A phenylalanine on a helix, with an arginine and a lysine about one turn along, was the most distinctive feature of this site. The target was a (2Fe-2S)-binding protein, or possibly one domain of it, from unclassified Synechococcales, and the binder was an antibody Fv.

Target sequence: MPTIKFVNEDKQVVAADGANLRFKALENGVDIYKLMGKLTNCGGYGQCATCLVEVTEGLENLSPKTAFEERKLKRKPENYRLACQALVNGPVSIKTKPGG

Starting design: VH: QVQLQQSDAELVKPGASVKISCKASGYTFDYNEIHWVKQKPEQGLEWIGYIDPKDGDTKYNEKFKGKATLTADKSSSTAYMQLNSLTSEDSAVYFCKMHPSGYWGQGTTLTVSS VL: DIVMTQSQKFMSTSLGNRVSVTCKASQNVHHAVAWFQQKPGQSPKTLIYSASNRFSGVPDRFTGSGSGTDFTLTINNVQSEDLAEYFCQQDRSTTHTFGGGTKLEIK

Predicted structure:
């Protein structure tokens, strides 16, 4: 069973293979949205950069970037993902709200 | 509530142009791509293209290049699709949709009749 | 373009049964598949995104599975309101493509 480590929140969560990173974060009280993202509710599925996370370990254990992620994250480091677009298939360590 | 409200049904003659609107509410307009989809009666869905309201980026299905033009107005939170040189083959229901979240507009029926 | 094939155009079932709608991609689309429900006279509604994630408000009797080229939407405990047409769609490529649809009828 993959383990998701939320570095800033000092939380570890067990997830099934293919679990949605955003869903697991929200289920476990991890706040991945900046305040404006919460208030505007981008539909929760990665239409904006408000669910942005940094993958500090286990990037290869996430599903490939979606075409939408490639467009939205083209100026970001390769280890940045949109949480709602990332499926977890192995151990990962996640830093929420990277760069503020 | 996220909502996409499309303009009313249109009845037009061949050779004309039409502009279908898609007004977004309950969501920050430029956080989403607006995609457009064509559906003829008893047929499947056909992707037309998208516009990203944030920077105006567009992509079109090759089949619809020259037929459809996608624009967006941030100040009114409205996306538009203009269809040119209409023929009976353009008679369909047209949907706007948010991507990747998948909220859909209610559809706009276009009838092209001589 | 990536072709999405739904080999069954029509399916018929009874209330309470379990049905599976299948979709095959012409090339690897990883998990980039969504499923939509369209009831007669209505716009499509998103059921599943990223192959297996339920959209907000979708009952848990709808499940999506698969990756790569073979995808399945499973409806457990079919209800009368599930009378609809179901479409798969890939968004792996810039040009999105839809399956031809599967109409579910309830006898």
């Amino acid at each position: 069973m993959p383990t998701i480590k939320f570095v800033n929140e000092d939380k570890q969560v067990v997830a099934a293979d293919g679990a949605n990173l955003r869903f697991k974060a929200l289920e476990n009280g991890v706040d991945i949205y900046k305040l404006m993202g919460k208030l505007t509710n981008c539909g929760g599925y990665g239409q904006c950069a408000t669910c942005l996370v940094e993958v500090t370990e286990g990037l290869e254990n996430l599903s490939p970037k979606t075409a939408f992620e490639e467009r939205k994250l083209k100026r970001k480091p390769e280890n940045y993902r949109l949480a709602c677009q990332a499926l977890v298939n192995g151990p990962v360590s996640i830093k929420t709200k990277p760069g503020g | 509530q996220v909502q996409l409200q499309q303009s009313d049904a249109e009845l037009v003659k061949p050779g004309a142009s039409v502009k279908i609107s898609c007004k977004a509410s309950g969501y920050t307009f430029d956080y989403n791509e607006i995609h457009w989809v064509k559906q003829k009666p008893e047929q499947g869905l056909e992707w037309i293209g998208y516009i990203d309201p944030k920077d105006g980026d567009t992509k079109y299905n090759e089949k619809f290049k020259g037929k459809a033009t996608l624009t967006a107005d941030k100040s009114s939170s409205t996306a538009y699709m203009q269809l040119n040189s209409l023929t009976s083959e353009d008679s369909a229901v047209y949907f706007c949709k948010m991507h990747p979240s998948g909220y859909w507009g209610q559809g706009t029926t276009l009838t092209v009749s001589s | 373009d990536i072709v999405m094939t739904q080999s069954q155009k029509f399916m018929s079932t009874s209330l309470g049964n379990r049905v599976s709608v299948t979709c095959k991609a012409s090339q690897n689309v990883h998990h980039a598949v969504a499923w939509f429900q369209q009831k007669p006279g209505q716009s499509p509604k998103t059921l599943i995104y990223s192959a297996s994630n339920r959209f907000s408000g979708v009952p848990d009797r709808f499940t999506g599975s698969g990756s790569g080229t073979d995808f399945t939407l499973t409806i457990n405990n079919v209800q009368s309101e599930d009378l609809a047409e179901y479409f798969c769609q890939q968004d792996r490529s810039t040009t999105h493509t839809f399956g031809g649809g599967t109409k579910l009828e309830i006898k």

All structures and outcomes here came from a prediction model, with nothing measured in an assay. Binder residues carry H: or L: for the heavy or light chain, and target residues have no prefix. Numbering runs sequentially along each chain, without an antibody scheme.

At the start, H:Glu33, H:His99 and H:Pro100 lay against that phenylalanine, Phe68. H:Glu33 and H:Asp52 formed salt bridges with Arg71 and Lys72, respectively, while the light chain met Tyr45, Pro64 and Leu87. Each trial was compared with the parent sequence, the best design up to that point.

## Trial 1: H:Pro100 and L:Asn53

Mutating H: proline 100 to isoleucine and L: asparagine 53 to serine was predicted to impair binding. The proline, in CDR-H3, had rested on Gln47 and Phe68, while the asparagine, in CDR-L2, had grazed Asn20 and Leu87. The variant could not be placed reliably. Losing the rigid proline may have loosened its loop, but neither mutation was tested alone.

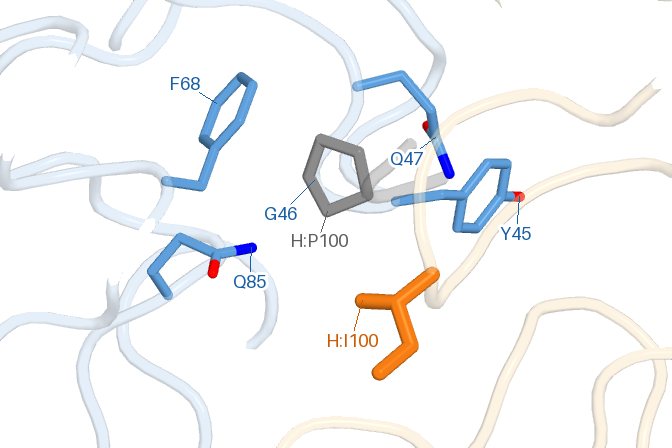
H: proline 100 to isoleucine near Gln47 and Phe68, with the old side chain gray, the new one orange and target residues blue. Dashes in these pictures mark polar contacts in a single prediction; the discussion ignores those that don't recur across predictions.

## Trial 2: L:Ser50

With L: serine 50 changed to leucine, the modelled interface improved. The serine in CDR-L2 had contacted Leu87, and leucine reached Gln85 as well. A larger nonpolar side chain probably buried more of this patch. The mutation entered the parent sequence.

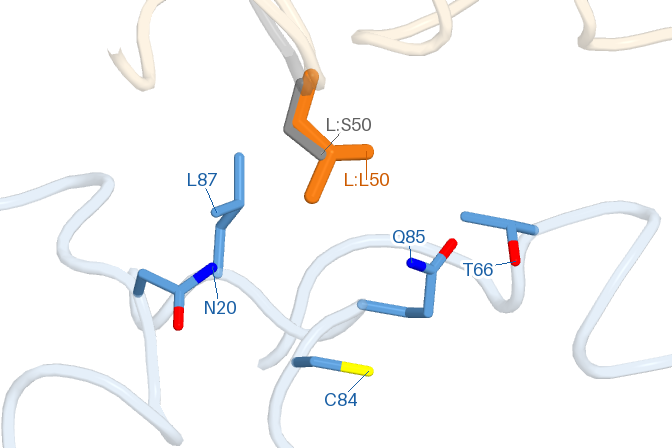
L: serine 50 to leucine beside Gln85 and Leu87.

## Trial 3: H:Glu33

H: glutamate 33 to lysine was predicted to destabilize the complex severely. The glutamate, in CDR-H1, had lain against Phe68 and paired with Arg71, whereas the variant had no dependable pose. Reversing the charge presumably replaced attraction to the basic helix with repulsion.

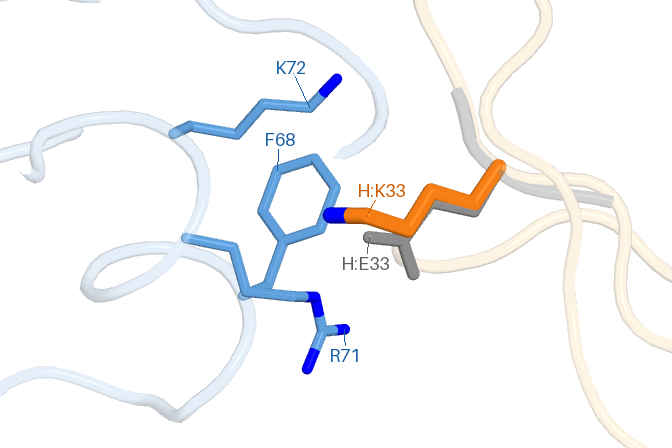
H: glutamate 33 to lysine, overlaid on the earlier design's pose, with Phe68, Arg71 and Lys72.

## Trial 4: H:Glu33

Changing H: glutamate 33 to tyrosine was far inferior by the score. Again the binding pose was uncertain. Tyrosine cannot form the salt bridge to Arg71, and its ring may have crowded Phe68, so positive charge was not the only liability here.

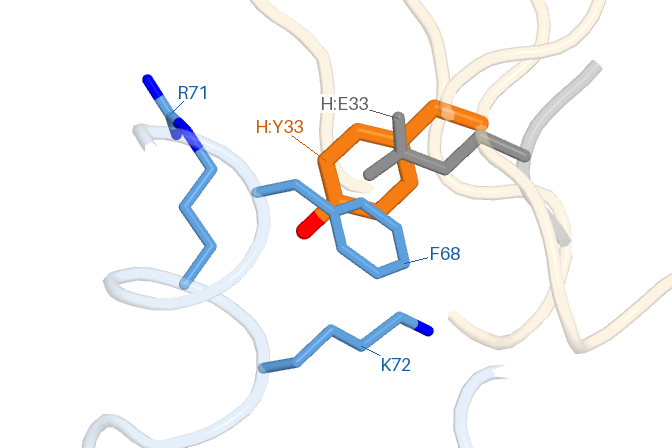
H: glutamate 33 to tyrosine near Phe68, Arg71 and Lys72.

## Trial 5: H:Ser101

H: serine 101 to leucine left predicted binding essentially unchanged. The serine in CDR-H3 had only brushed Gln47, and leucine found no consistent partner. Extra nonpolar surface offers little unless it is buried. The serine stayed.

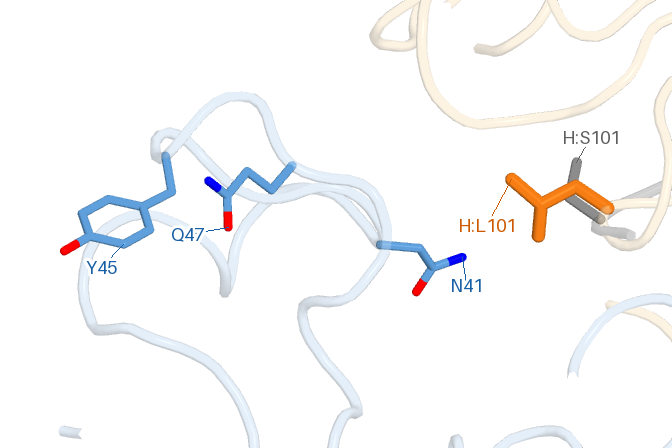
H: serine 101 to leucine near Tyr45 and Gln47.

## Trial 6: H:Thr28 and H:Tyr50

Together, H: threonine 28 to tyrosine and H: tyrosine 50 to phenylalanine were about neutral by the score. In CDR-H1, a faint contact with Asn41 gave way to packing against Thr40. In CDR-H2, phenylalanine lay against Arg71 as tyrosine had, suggesting that the ring mattered more than the hydroxyl. Neither was kept.

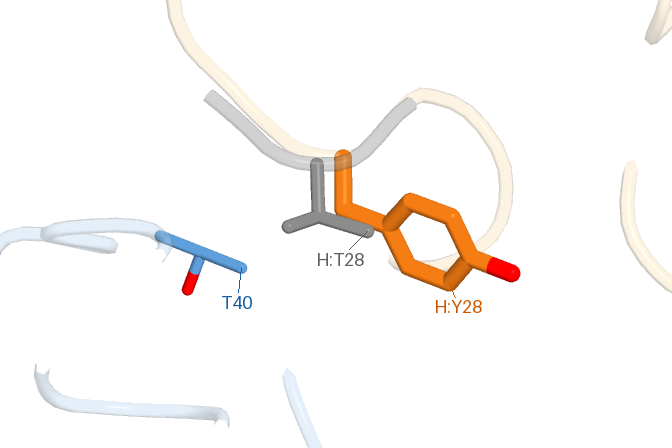
H: threonine 28 to tyrosine beside Thr40.

## Trial 7: L:Tyr49

The modelled interface held level when L: tyrosine 49 became tryptophan. This framework residue had skimmed Asn20 and Cys84, and the larger ring settled against Cys84. However, H:Tyr31 lost contact with Cys48 and H:Pro100 with Gln85, perhaps cancelling the gain. Tyrosine remained.

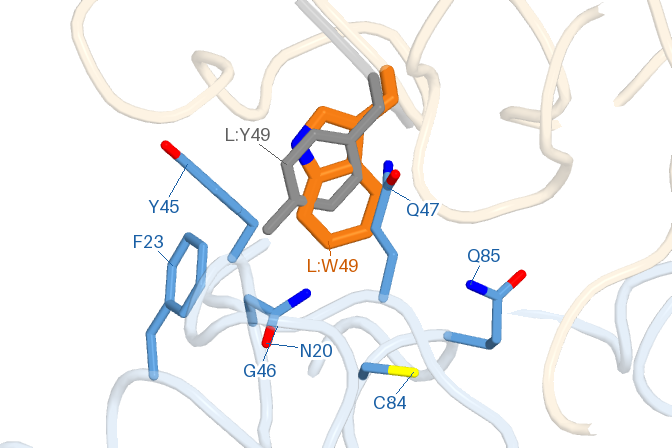
L: tyrosine 49 to tryptophan near Asn20 and Cys84.

## Trial 8: H:Ser101 and L:Leu50

Combining H: serine 101 to glycine with L: leucine 50 to serine was predicted to impair binding greatly. No reliable pose emerged. The reversion removed the leucine that had covered Gln85 and Leu87, a likely cost given trial 2. Serine 101 had scarcely met Gln47, but glycine may have added harmful flexibility to CDR-H3.

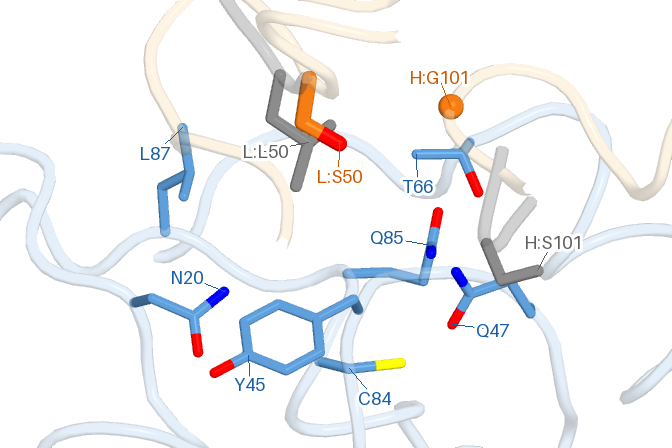
L: leucine 50 to serine and H: serine 101 to glycine, with Gln47, Gln85 and Leu87.

## Trial 9: H:Asn32 and L:His30

H: asparagine 32 to alanine with L: histidine 30 to phenylalanine made little difference to predicted stability. In CDR-H1, the asparagine had grazed Gln47 and Cys48, and alanine packed against Gln47. In CDR-L1, either ring rested on Pro64. L:Leu50 lost contact with Leu87, possibly offsetting any benefit. The parent sequence stood.

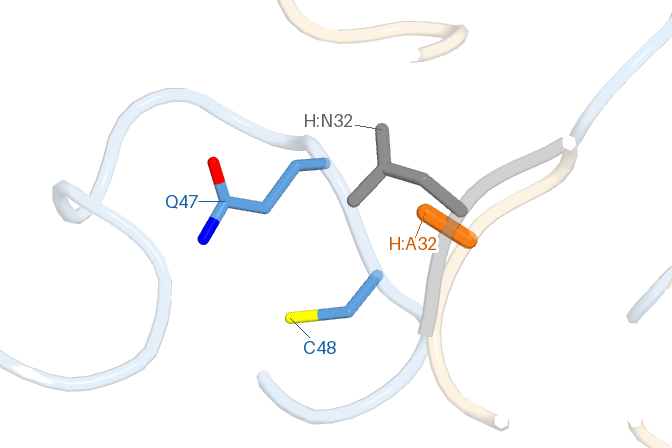
H: asparagine 32 to alanine near Gln47 and Cys48.

## Trial 10: H:Asp52 and H:Pro100

The modelled interface deteriorated with H: aspartate 52 to glutamate and H: proline 100 to threonine. The longer acid in CDR-H2 preserved the salt bridge to Lys72, but threonine kept none of the proline's steady contacts with Gln47, Phe68 and Gln85. H:His99 and H:Ser101 gained hydrogen bonds to the backbone of Gly46 and Tyr45, respectively, while H:Tyr31 left Cys48 and Thr50, and L:Leu50 left Leu87. Lost packing apparently outweighed the new bonds, making the proline mutation the likelier cause.

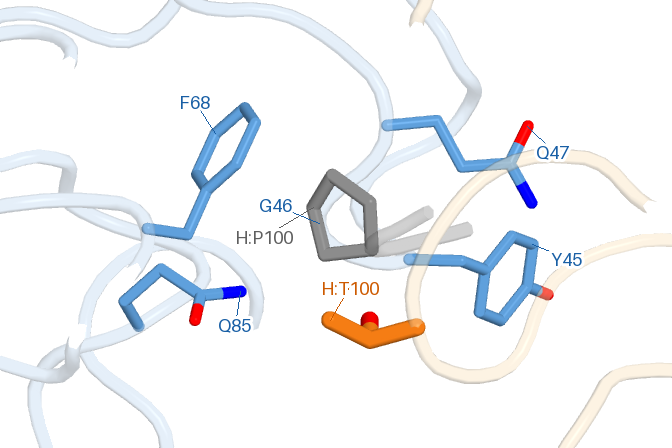
H: proline 100 to threonine near Gln47, Phe68 and Gln85.

## Trial 11: H:Thr28 and L:Asn53

H: threonine 28 to glutamine plus L: asparagine 53 to serine was superior by the score. Position 28 merely traded a faint contact with Asn41 for one with Thr40. The serine, unlike the loosely placed asparagine, hydrogen-bonded to Asn20 and packed against Phe23, which L:Tyr49 now also reached. A smaller polar group may have allowed a closer approach, although the gain belonged to the pair. Both mutations were carried forward.

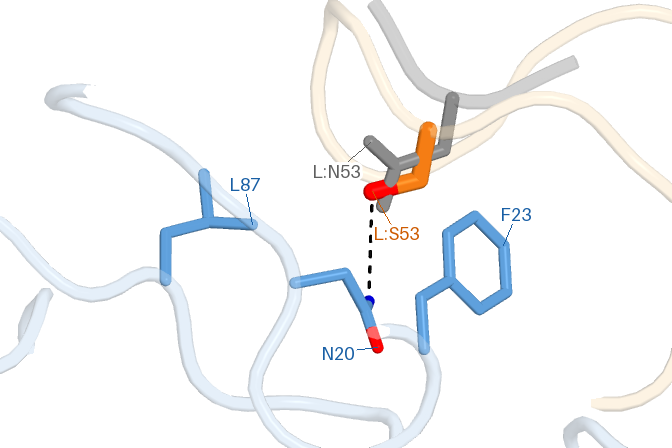
L: asparagine 53 to serine with Asn20, Phe23 and Leu87.

## Trial 12: H:Glu33

Mutation of H: glutamate 33 to threonine was predicted to destabilize the complex. The short, neutral side chain hardly reached Phe68 or Arg71. H:Asp52 picked up a salt bridge to Arg71, while L:Tyr49 lost Phe23. That substitute charge pair may explain why the loss was milder than with lysine or tyrosine. Glutamate seemed to supply both the reach and the charge needed.

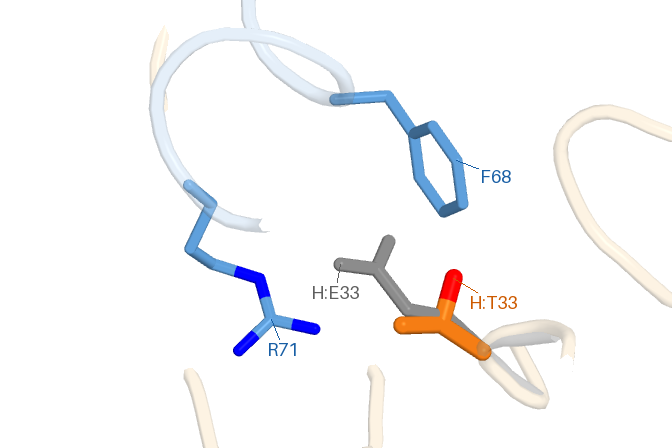
H: threonine replacing glutamate 33 beside Phe68 and Arg71.

## Trial 13: H:Ser101

With H: serine 101 mutated to threonine, the design was comparable by the score. Marginal contacts shifted from Tyr45 and Gly46 to Gly46 and Gln47. As with leucine, the side chain seemed too peripheral to matter, and serine was retained.

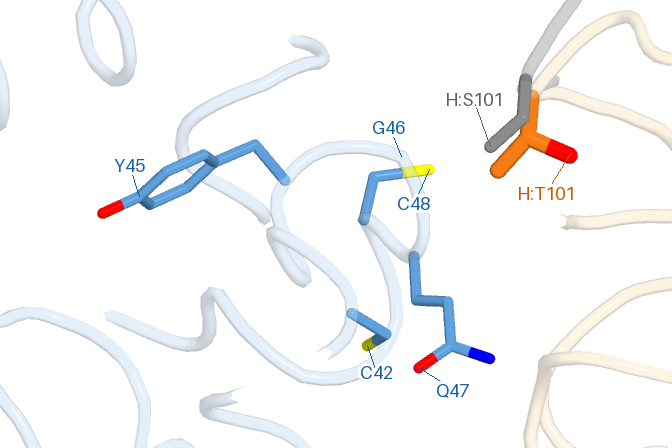
H: serine 101 to threonine near Tyr45, Gly46 and Gln47.

## Trial 14: L:Leu50 and L:Phe55

When L: leucine 50 to serine accompanied L: phenylalanine 55 to tyrosine, the modelled interface deteriorated sharply. Serine kept Leu87 but lost Gln85, while either ring at position 55 packed against Tyr45. L:Ser53 also lost Phe23, and L:Ser56 lost Tyr45. Leucine may have supported the fit of CDR-L2 as a whole, although a cost from the added hydroxyl could not be excluded.

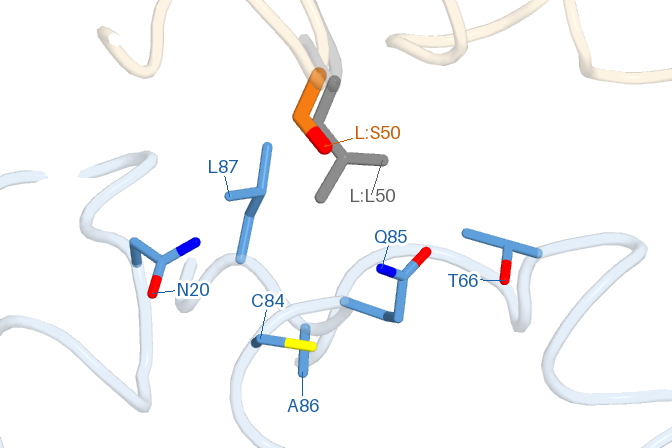
L: leucine 50 to serine beside Gln85 and Leu87.

## Trial 15: L:Ser53 and L:His96

L: serine 53 to asparagine with L: histidine 96 to tryptophan had no clear effect on predicted binding. Position 53 gave up its hydrogen bond to Asn20 and its packing against Phe23, only brushing Asn20 and Leu87, and L:Tyr49 lost Phe23 too. Neither residue at position 96, in CDR-L3, consistently met the target. The contacts did not explain this neutral result, which cautioned against crediting serine alone for trial 11. The parent sequence was kept.

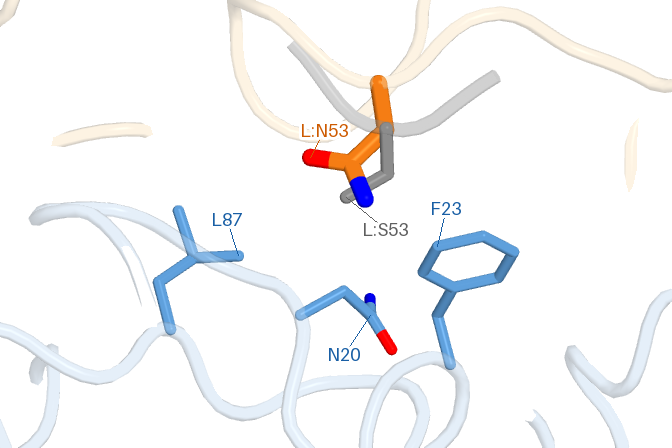
L: serine 53 to asparagine with Asn20, Phe23 and Leu87.

## Trial 16: H:Asn32 and L:His31

H: asparagine 32 to aspartate and L: histidine 31 to tyrosine were together predicted to stabilize the complex. Where asparagine had grazed Gly46 and Gln47, aspartate hydrogen-bonded to Gln47, as did the backbone of H:Gln28. In CDR-L1, histidine had contacted only Leu87. Tyrosine spanned Ser63, Pro64 and Leu87 and hydrogen-bonded to Asn89, a plausible use of both its ring and its hydroxyl. L:Ser56 lost Tyr45. Both mutations were kept, with their separate shares unknown.

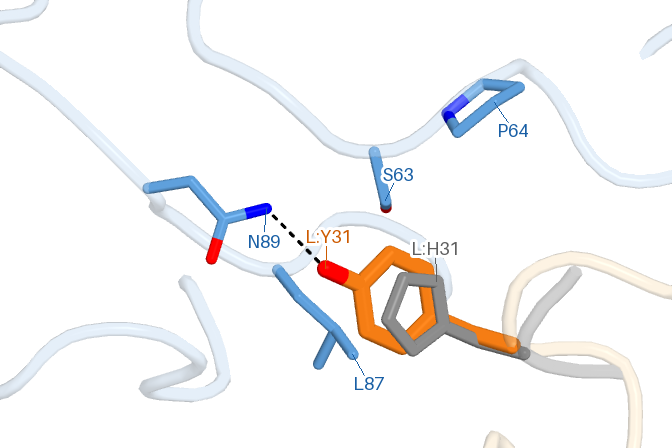
L: histidine 31 to tyrosine with Ser63, Pro64, Leu87 and Asn89.

## What the predictions favored

The best design came from trial 16 and carried five new residues: H:Gln28, H:Asp32, L:Tyr31, L:Leu50 and L:Ser53. It was far superior to the start by the score, although its predicted interface was only moderately confident.

Final design: VH: QVQLQQSDAELVKPGASVKISCKASGYQFDYDEIHWVKQKPEQGLEWIGYIDPKDGDTKYNEKFKGKATLTADKSSSTAYMQLNSLTSEDSAVYFCKMHPSGYWGQGTTLTVSS VL: DIVMTQSQKFMSTSLGNRVSVTCKASQNVHYAVAWFQQKPGQSPKTLIYLASSRFSGVPDRFTGSGSGTDFTLTINNVQSEDLAEYFCQQDRSTTHTFGGGTKLEIK

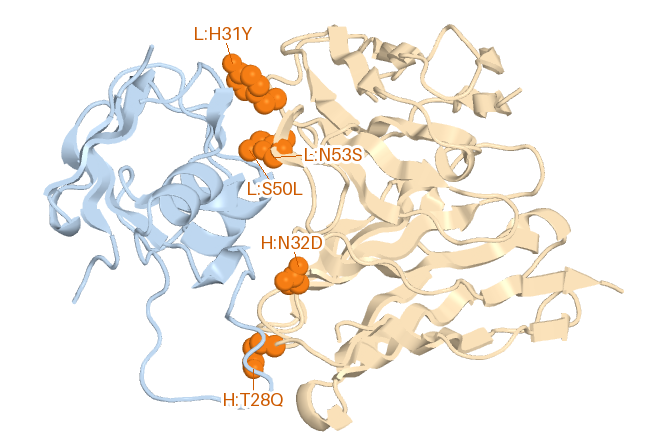
The whole final complex, with the target pale blue, the binder pale orange and side chains that differ from the start as orange spheres.

The predictions favored acidic side chains facing the basic helix, above all H:Glu33 at Arg71, with an acid at H:52 for Lys72 and an aromatic ring at H:50. They favored nonpolar packing from L:Leu50 at Gln85 and Leu87 and, on evidence from paired mutations, from H:Pro100 at Phe68. Also supported only in pairs were L:Tyr31 near Pro64 and Asn89, H:Asp32 at Gln47 and, less certainly, H:Gln28 and L:Ser53.

Extra bulk at H:101 or L:49 brought no predicted benefit. The changes to avoid were replacing H:Glu33 with a basic, aromatic or short neutral residue, shrinking L:Leu50 to serine and, probably, giving up H:Pro100.